Q: What is the target, and where does the binder sit on it?

A: It is the KH domain of heterogeneous nuclear RNP K-like protein 2 from Vanderwaltozyma polyspora. The binder, an antibody Fv, covers a face of beta strands and an adjoining loop rich in charged residues. Every structure and outcome here is computed rather than measured.

Q: Here are the sequences, with HC for the binder's heavy chain and LC for its light chain, each numbered sequentially rather than by an antibody scheme.

Target: EFKSIVKIPEAYVGAIVGRQGNRIANLRKYSKTKIVIEKRASEVSDDAERIFEIISNDIKNVELAESML

Starting design: VH: QVQLVQSGAEVKKPGASVKVSCKASGYTSIVDKTHWVRQAPGQGLEWMGWIFPYNGKTNYAQKVQGRVTMTADTSTSTAYMDLRSLRSDDTAVYYCAREDEYGGLDVWGQGTTVTVSS VL: DIVMTQTPLSLSVTPGQPASISCKSSQSLVDSYGINELYWYLQKPGQPPQLLIYEASNRASGVPDRFSGSGSGTDFTLKISRVEAEDVGIYYCMQGLKTPATFGQGTKVEIK

Co-folded model of the target and the binder:
Amino acid sequence: EFKSIVKIPEAYVGAIVGRQGNRIANLRKYSKTKIVIEKRASEVSDDAERIFEIISNDIKNVELAESML
Amino acid sequence: QVQLVQSGAEVKKPGASVKVSCKASGYTSIVDKTHWVRQAPGQGLEWMGWIFPYNGKTNYAQKVQGRVTMTADTSTSTAYMDLRSLRSDDTAVYYCAREDEYGGLDVWGQGTTVTVSS
Amino acid sequence: DIVMTQTPLSLSVTPGQPASISCKSSQSLVDSYGINELYWYLQKPGQPPQLLIYEASNRASGVPDRFSGSGSGTDFTLKISRVEAEDVGIYYCMQGLKTPATFGQGTKVEIK
């Protein structure tokens, strides 16, 4: 398996996930990756980072998902 | 299809230490915290702490602070809980559990019985 | 620490009848995003706990729709619309808002 870590500022996580998770769901399908998202902290600062892990058996799929985030 | 498999039962004397392992099989991710929860005989659930495999950070319940160390080996997908200076009231079933992205403990190990008796 | 209080502590139910379990927290469980960090688990006899409800009202994967969670703030309820034999066990609420995470005392559900 190939894995990659992407750190996203909390202020932008909503845009990446999209309404009701639609954008991240489409991203997972299109890139053929599993994307695991760190549980949101109960108290968060604007400069906190949320951790995303991208996983696939194909490195090109991981790279595609990275570019789309 | 994630399973958490824990090490076997332990019998210990007061003052000893115990180290319980929790191996994840199937799909795993280093951004999923592993929690440890124990249950004394006939009692409810007691949260002990978590380990975040991504960065190795831990958070412990104050009741066990100073006596517990939680670690993770990401190369083997295994979390460990080491409890030292055991007392008879540490007798319990110890569970590991995976936190999902919503904060729920959605996968639990089978439990490890630790008996501390003089 | 946030204290979680469940009522009743024991519940004996005729098969097919509804059951209701209350969980009250000593502090609001609403996080900075407006989400209730309240979870329900069932521990069947001889088994580890299993997640039933996350964030107060959402069923976990594979959980039958006869289970429902409701409530907000400090008062939460788990309902089973028609209790079945497989629902026997101890139900726990848990808060995830503040460290340490804490559980209610448990509610034992039996069939009479």
């Amino acid at each position: 398996e190939f894995k990659s870590i992407v750190k996203i500022p909390e202020a932008y996580v909503g845009a990446i996930v999209g309404r009701q998770g639609n954008r991240i769901a489409n991203l997972r399908k299109y890139s053929k990756t599993k994307i695991v998202i760190e549980k949101r902290a109960s108290e968060v600062s604007d400069d906190a980072e949320r951790i995303f892990e991208i996983i696939s058996n194909d490195i090109k799929n991981v790279e595609l998902a990275e570019s789309m985030l | 299809q994630v399973q958490l498999v824990q090490s076997g039962a332990e019998v210990k004397k007061p003052g000893a230490s115990v180290k319980v392992s929790c191996k994840a099989s199937g799909y795993t991710s280093i951004v999923d915290k592993t929690h440890w929860v124990r249950q004394a005989p006939g009692q409810g659930l007691e949260w002990m702490g978590w380990i975040f495999p991504y960065n190795g950070k831990t958070n412990y319940a104050q009741k066990v602070q100073g006596r517990v160390t939680m670690t993770a080996d990401t190369s083997t997908s295994t979390a460990y809980m080491d409890l030292r200076s055991l007392r008879s009231d540490d007798t319990a079933v110890y569970y590991c559990a995976r936190e999902d992205e919503y904060g729920g403990l959605d996968v639990w190990g089978q439990g490890t019985t630790v008996t501390v008796s003089s | 620490d946030i204290v979680m209080t469940q009522t009743p502590l024991s519940l004996s139910v005729t098969p097919g009848q509804p059951a209701s379990i209350s969980c009250k927290s000593s502090q609001s469980l609403v996080d900075s995003y407006g989400i209730n960090e309240l979870y329900w688990y069932l521990q069947k006899p001889g088994q580890p706990p299993q997640l039933l409800i996350y964030e107060a009202s959402n069923r976990a994967s594979g959980v039958p729709d006869r289970f429902s969670g409701s409530g907000s703030g400090t008062d939460f309820t788990l309902k089973i619309s028609r209790v079945e034999a497989e629902d026997v066990g101890i139900y726990y609420c848990m808060q995830g808002l503040k460290t340490p995470a804490t559980f209610g005392q448990g509610t034992k559900v039996e069939i009479k």

What holds them together?

A: HC Tyr27, Ser29, Ile30 and Val31 in CDR-H1, with HC Tyr54 in CDR-H2, cover a hydrophobic patch of target Ile5, Val36, Ile51 and Ile55. CDR-L1 meets the loop, where LC Asp31 and Glu37 form salt bridges with target Arg40 and Lys39, respectively.

Q: Should I expect HC V31I with LC Y33L to leave binding intact, or change it?

A: Change it, for the worse, by prediction. HC Val31 rests against target Val36, Glu38 and Ile51, while LC Tyr33 hydrogen-bonds to target Glu10 and lies against Arg40 and Val44. Isoleucine adds bulk and leucine has no hydroxyl, but the variant cannot be placed reliably, and neither change can be blamed alone.

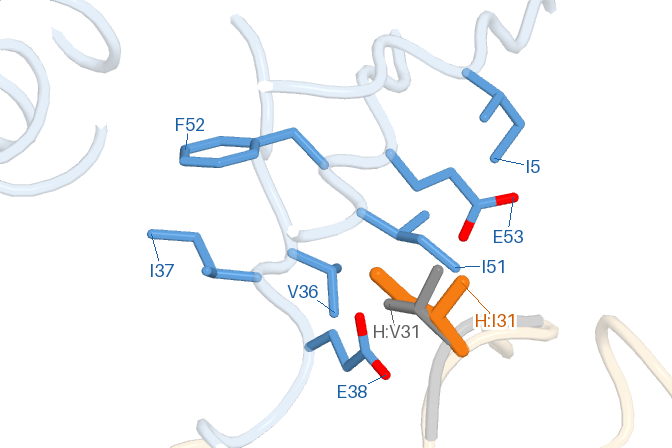
HC V31I near target Val36, Glu38 and Ile51, with the old side chain gray, the new one orange and target residues blue. In every panel, a dashed line is a polar contact in that particular model; a bond that most other predictions lack is treated as absent in the text.

Q: How would HC I30Y change engagement with the target?

A: It greatly weakens predicted engagement. HC Ile30 touches target Ile5 and makes a backbone hydrogen bond with target Glu53. No dependable arrangement emerges with tyrosine, whose long ring may not fit where the backbone comes so close.

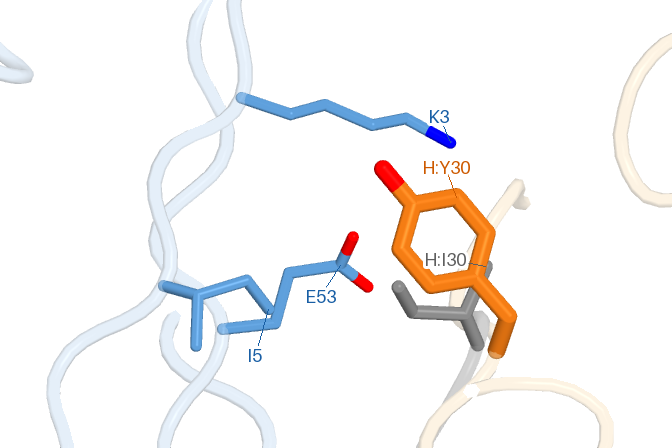
HC I30Y, overlaid on the earlier pose, beside target Lys3, Ile5 and Glu53.

Q: Does HC Y27E with LC E37G impair binding?

A: Yes, modelled binding is impaired. HC Tyr27 covers target Lys34, Val36 and Ile55, and LC Glu37 pairs with target Lys39 and hydrogen-bonds to Ser42. The new contacts are uncertain. The cost could come from putting charge on a largely nonpolar surface, from deleting a salt bridge, or both.

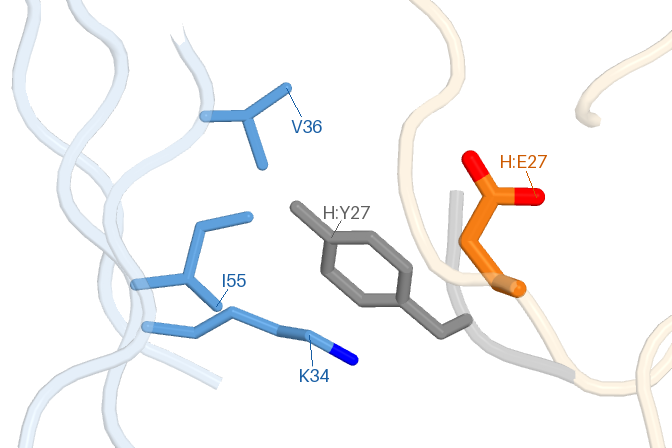
HC Y27E, overlaid on the earlier pose, with target Lys34, Val36 and Ile55.

Q: Is the interaction likely to be reinforced by HC Y54H?

A: No, it is predicted to be severely undermined. HC Tyr54 lies across target Ile5 and Ile51 and hydrogen-bonds to target Lys7. The smaller, more polar histidine probably cannot do both jobs, though its placement is too uncertain to tell.

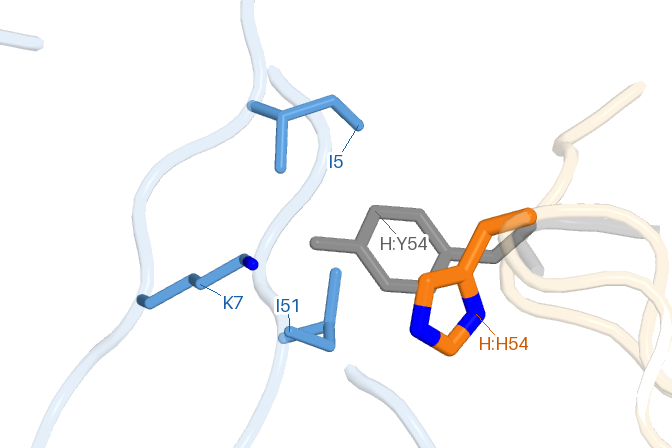
HC Y54H beside target Ile5, Lys7 and Ile51.

Q: Is the binder worse than the working design after HC Y54I?

A: Yes, it is expected to bind far worse, with no clear position on the target. Isoleucine is nonpolar but lacks the ring and hydroxyl, which suggests that hydrophobicity alone cannot replace tyrosine's shape and reach. The starting sequence remains the working design.

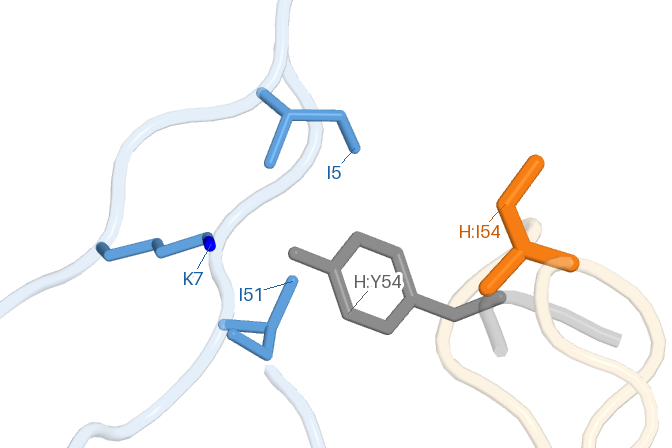
HC Y54I, overlaid on the earlier pose, near target Ile5, Lys7 and Ile51.

Q: Should I expect LC Y33V to leave binding intact, or change it?

A: Leave it about intact, by prediction. Valine keeps tyrosine's contact with target Arg40 but gives up Glu10 and Val44. Target Ser42 gains a backbone hydrogen bond with LC Leu97 and loses its bond with LC Glu37. The tyrosine seems dispensable, but valine brings no clear gain and is not kept.

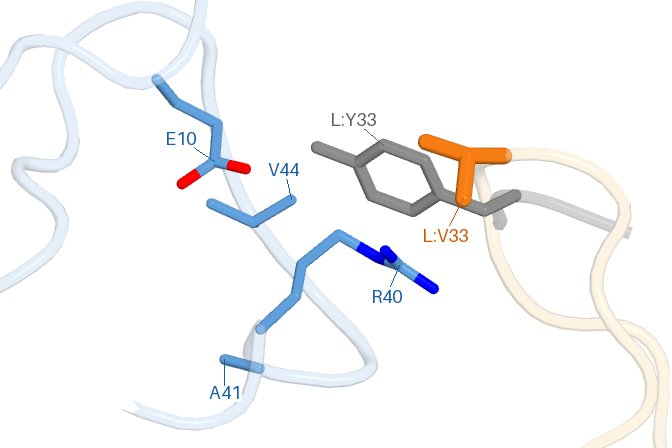
LC Y33V with target Glu10, Arg40 and Val44.

Q: How would HC V31W alter engagement?

A: It sharply weakens computed engagement, leaving no trustworthy picture of the complex. Valine sits among target Val36, Glu38 and Ile51, where tryptophan probably has too little room. A tight space would also fit the earlier isoleucine result, although that variant carries a second change.

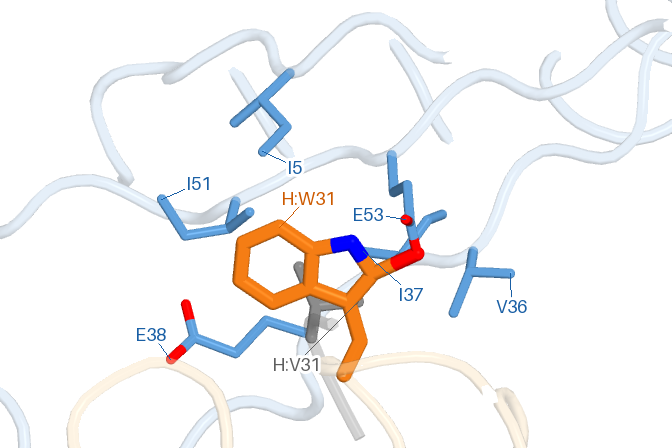
HC V31W among target Val36, Glu38, Ile51 and Glu53.

Q: Does HC Y27I impair binding?

A: No, it improves predicted binding and joins the working design. Isoleucine gives up target Val36, still touches Lys34 and Ile55, and adds a backbone hydrogen bond with Lys34. Neighboring HC Thr28 gains one with target Lys3. A more compact hydrophobic side chain may let the CDR-H1 backbone settle against the strands.

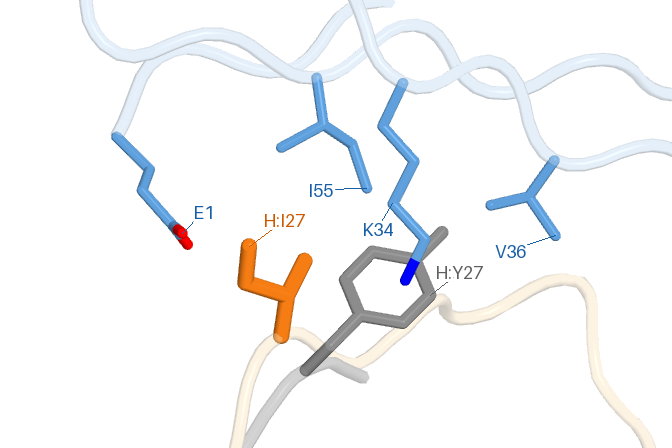
HC Y27I beside target Lys34, Val36 and Ile55.

Q: Is HC S29M likely to reinforce the interaction?

A: No, the prediction has it badly undermined. HC Ser29 sits against target Val36 and hydrogen-bonds to target Glu53. Methionine lacks the hydroxyl and needs more space, either of which might explain why the variant finds no convincing fit.

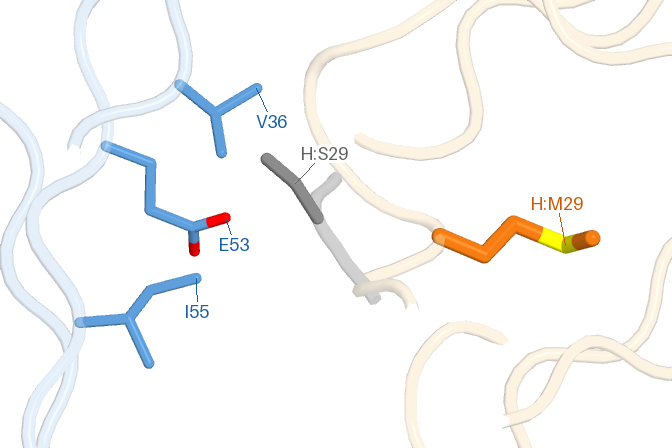
HC S29M, overlaid on the earlier pose, near target Val36, Glu53 and Ile55.

Q: Is the binder worse than the working design after HC I27Q with LC D31F?

A: Yes, it is predicted to bind far worse, and its contacts are unresolved. Glutamine puts a polar group where isoleucine meets target Lys34 and Ile55. Phenylalanine removes the aspartate that pairs with target Arg40 and touches Ser42. Both are plausible costs, but their shares cannot be separated.

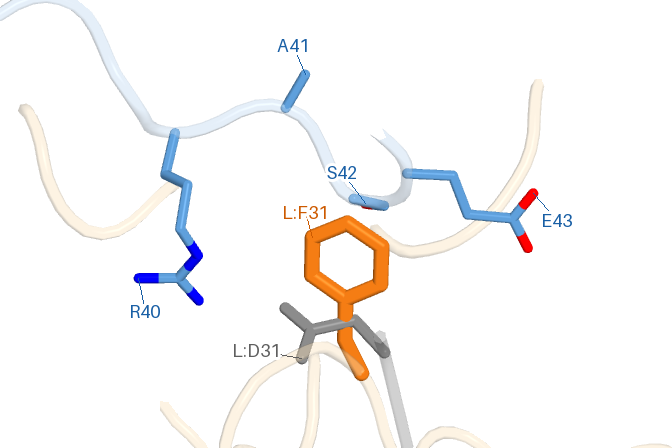
LC D31F, overlaid on the earlier pose, with target Arg40, Ser42 and Glu43.

Q: Should I expect HC S29A to preserve binding, or change it?

A: Change it, much for the worse, by prediction, with no reliable placement. Alanine is too small for crowding to be a likely cause. Together with the methionine result, this points to the serine hydroxyl and its bond to target Glu53 as the important feature.

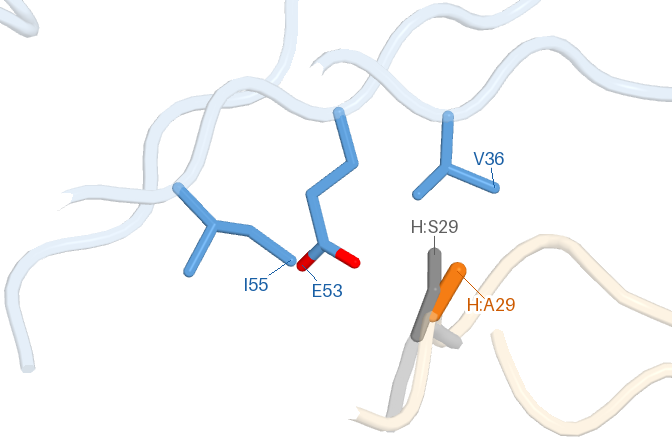
HC S29A, overlaid on the earlier pose, beside target Val36 and Glu53.

Q: How would HC G103L, in CDR-H3, affect engagement?

A: It leaves modelled engagement essentially unchanged. Glycine only grazes target Lys39, and leucine finds no consistent partner. Elsewhere, LC Glu37 trades its hydrogen bond to target Ser42 for a salt bridge with target Arg40, and LC Leu97 settles against that serine. The added side chain seems to offer little, and glycine stays.

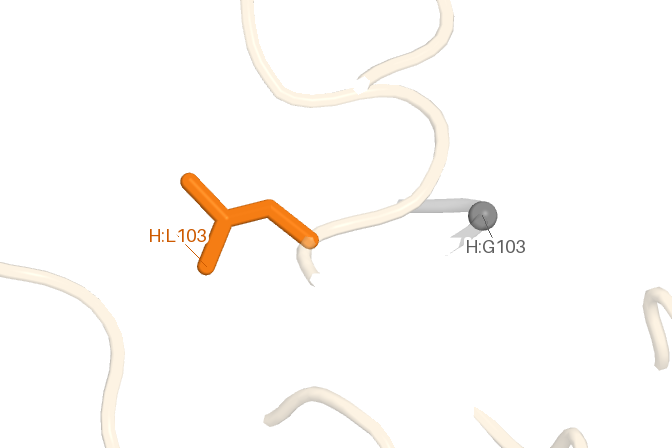
HC G103L, with the old binder overlaid on the new pose and no target residue close enough to draw.

Q: Does LC Y33E impair binding?

A: Yes, predicted binding is impaired. Glutamate keeps contact with target Arg40 but loses Glu10 and Val44. Target Ser42 also loses its hydrogen bonds with LC Ser32 and its contact with LC Asp31. Since valine is tolerated here, the likelier problem is the negative charge, near both target Glu10 and LC Asp31.

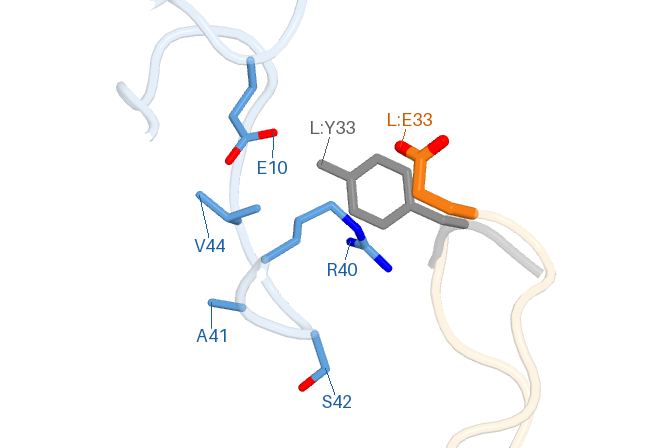
LC Y33E near target Glu10, Arg40, Ser42 and Val44.

Q: Is the interaction likely to be reinforced by HC G103W?

A: No, it is expected to be undermined. Like leucine, tryptophan makes no lasting target contact, but here the binder shifts. HC Ile27 loses its packing against target Lys34 and Ile55, and HC Thr28 its bond with target Lys3. A very large group in one loop can apparently unseat another loop.

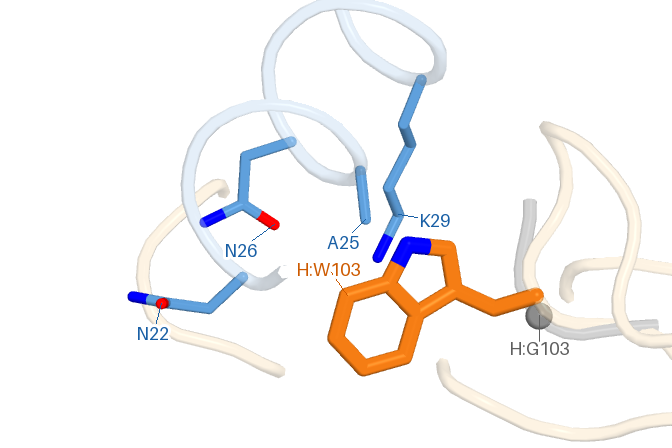
HC G103W, with the old binder overlaid on the new pose, and target Asn22, Ala25, Asn26 and Lys29.

Q: Do LC D31L and LC S32Y together make a worse binder than the working design?

A: Yes, computed binding is far worse, with no well-defined complex. Leucine cannot keep aspartate's salt bridge to target Arg40, and tyrosine replaces a small serine that hydrogen-bonds to the backbone of target Ser42. Lost charge pairing, crowding or both could be responsible.

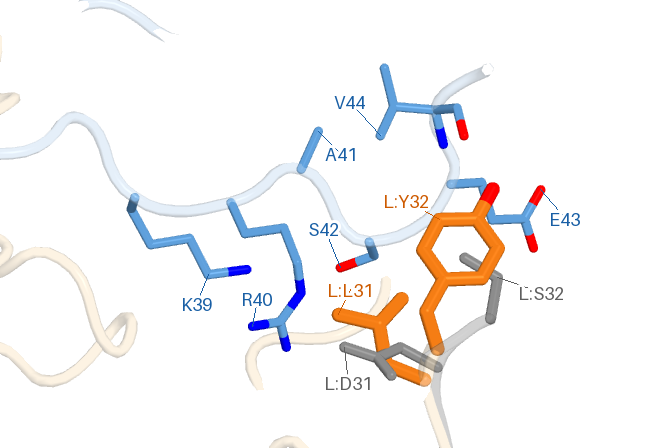
LC D31L and S32Y, overlaid on the earlier pose, along target Lys39 to Val44.

Q: Should I expect LC L97D, in CDR-L3, to leave binding intact, or change it?

A: Change it, for the worse, in the prediction. Leucine only brushes target Ser42, whereas aspartate hydrogen-bonds to it through both backbone and side chain. LC Glu37 meanwhile swaps its bond to that serine for a salt bridge with target Arg40. These contacts do not explain the decline, though stripping water from a carboxylate may cost more than the bonds repay.

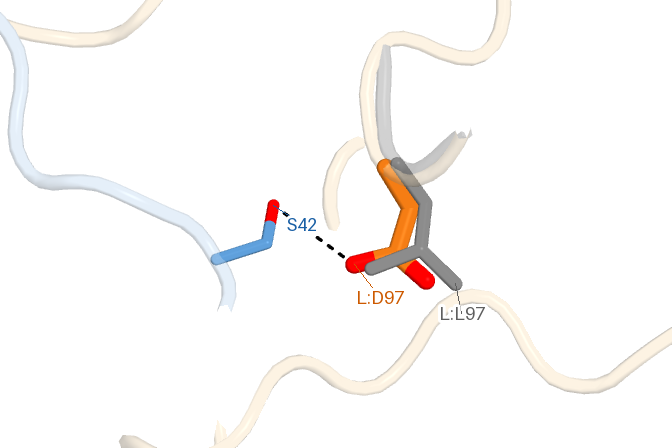
LC L97D beside target Ser42.

Q: How would HC D32Y with LC L97F change engagement?

A: The pair strengthens predicted engagement, and both enter the working design. HC Tyr32 rests on target Val36, which aspartate scarcely reaches. LC Phe97 lies against target Ser42 and makes a backbone hydrogen bond with it, while HC Tyr54 loses contact with target Ile5. The rings plausibly fill unused space, but neither can be credited alone.

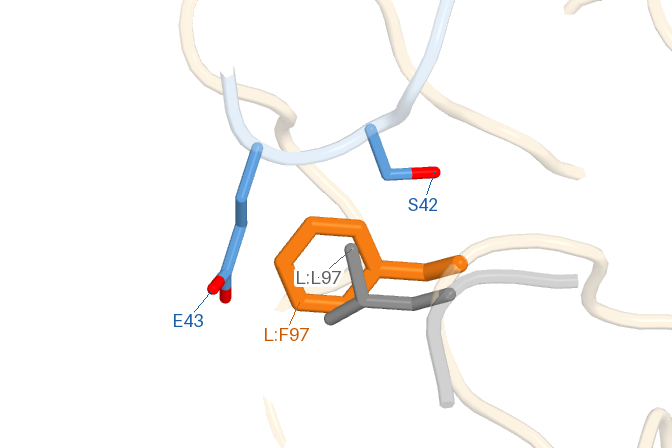
LC L97F with target Ser42 and Glu43.

Q: Does LC Y33R impair binding?

A: No, it improves modelled binding and is kept. Arginine gives up tyrosine's contacts with target Glu10 and Val44 and lies against target Arg40 despite their like charges, while LC Ser32 gains a hydrogen bond to that target arginine. The contacts explain this only partly. Nearby acidic groups such as LC Asp31 may offset the repulsion, which would fit glutamate faring worse here and valine making little difference.

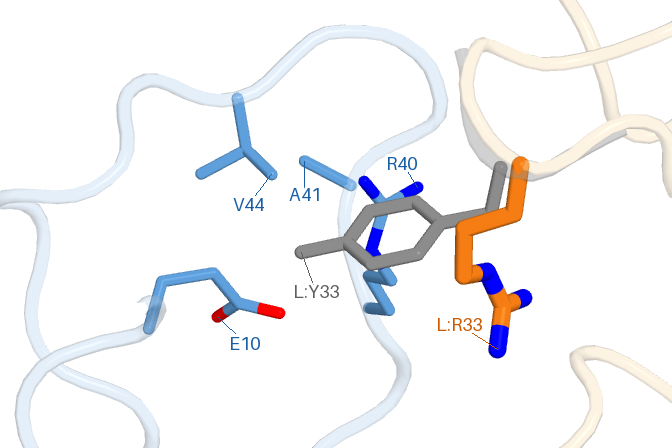
LC Y33R near target Glu10, Arg40 and Val44.

Q: Which design comes out best overall?

A: The one carrying HC Y27I and D32Y with LC Y33R and L97F. It is predicted to bind far better than the starting design, with moderate confidence in its modelled interface.

Final design: VH: QVQLVQSGAEVKKPGASVKVSCKASGITSIVYKTHWVRQAPGQGLEWMGWIFPYNGKTNYAQKVQGRVTMTADTSTSTAYMDLRSLRSDDTAVYYCAREDEYGGLDVWGQGTTVTVSS VL: DIVMTQTPLSLSVTPGQPASISCKSSQSLVDSRGINELYWYLQKPGQPPQLLIYEASNRASGVPDRFSGSGSGTDFTLKISRVEAEDVGIYYCMQGFKTPATFGQGTKVEIK

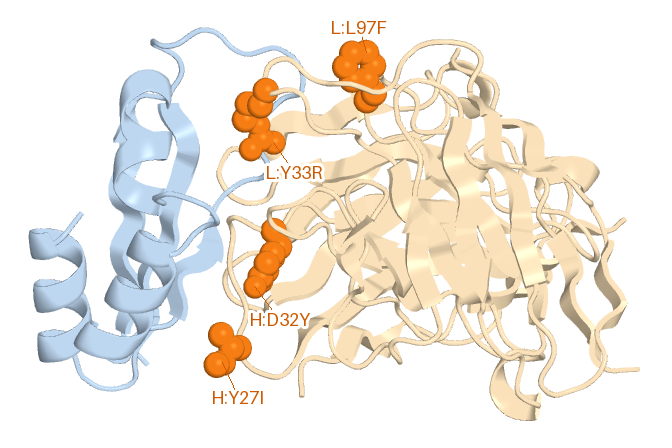
The whole final complex, with the target pale blue, the binder pale orange and side chains that differ from the start as orange spheres.

Q: What does this target want from a binder?

A: On the strands, the predictions favor a close-fitting CDR-H1: isoleucine at HC 27 against target Lys34 and Ile55, serine at HC 29 for target Glu53, and compact, branched hydrophobic residues at HC 30 and 31. They favor tyrosine over histidine or isoleucine at HC 54. In the final design it again covers target Ile5 as well as Ile51, though without the bond to Lys7.

At the target's loop, they favor keeping LC Asp31 and Glu37 opposite target Arg40 and Lys39, and a small LC Ser32 beside target Ser42, although these are only ever altered in paired changes. Aromatic rings at HC 32 and LC 97 are likewise supported only as a pair. At LC 33, arginine does best among the residues tried.

They argue against large rings at HC 30, 31 and 103, against losing the hydroxyl at HC 29, and against new negative charge at LC 33 or 97, even though the target's loop carries basic residues.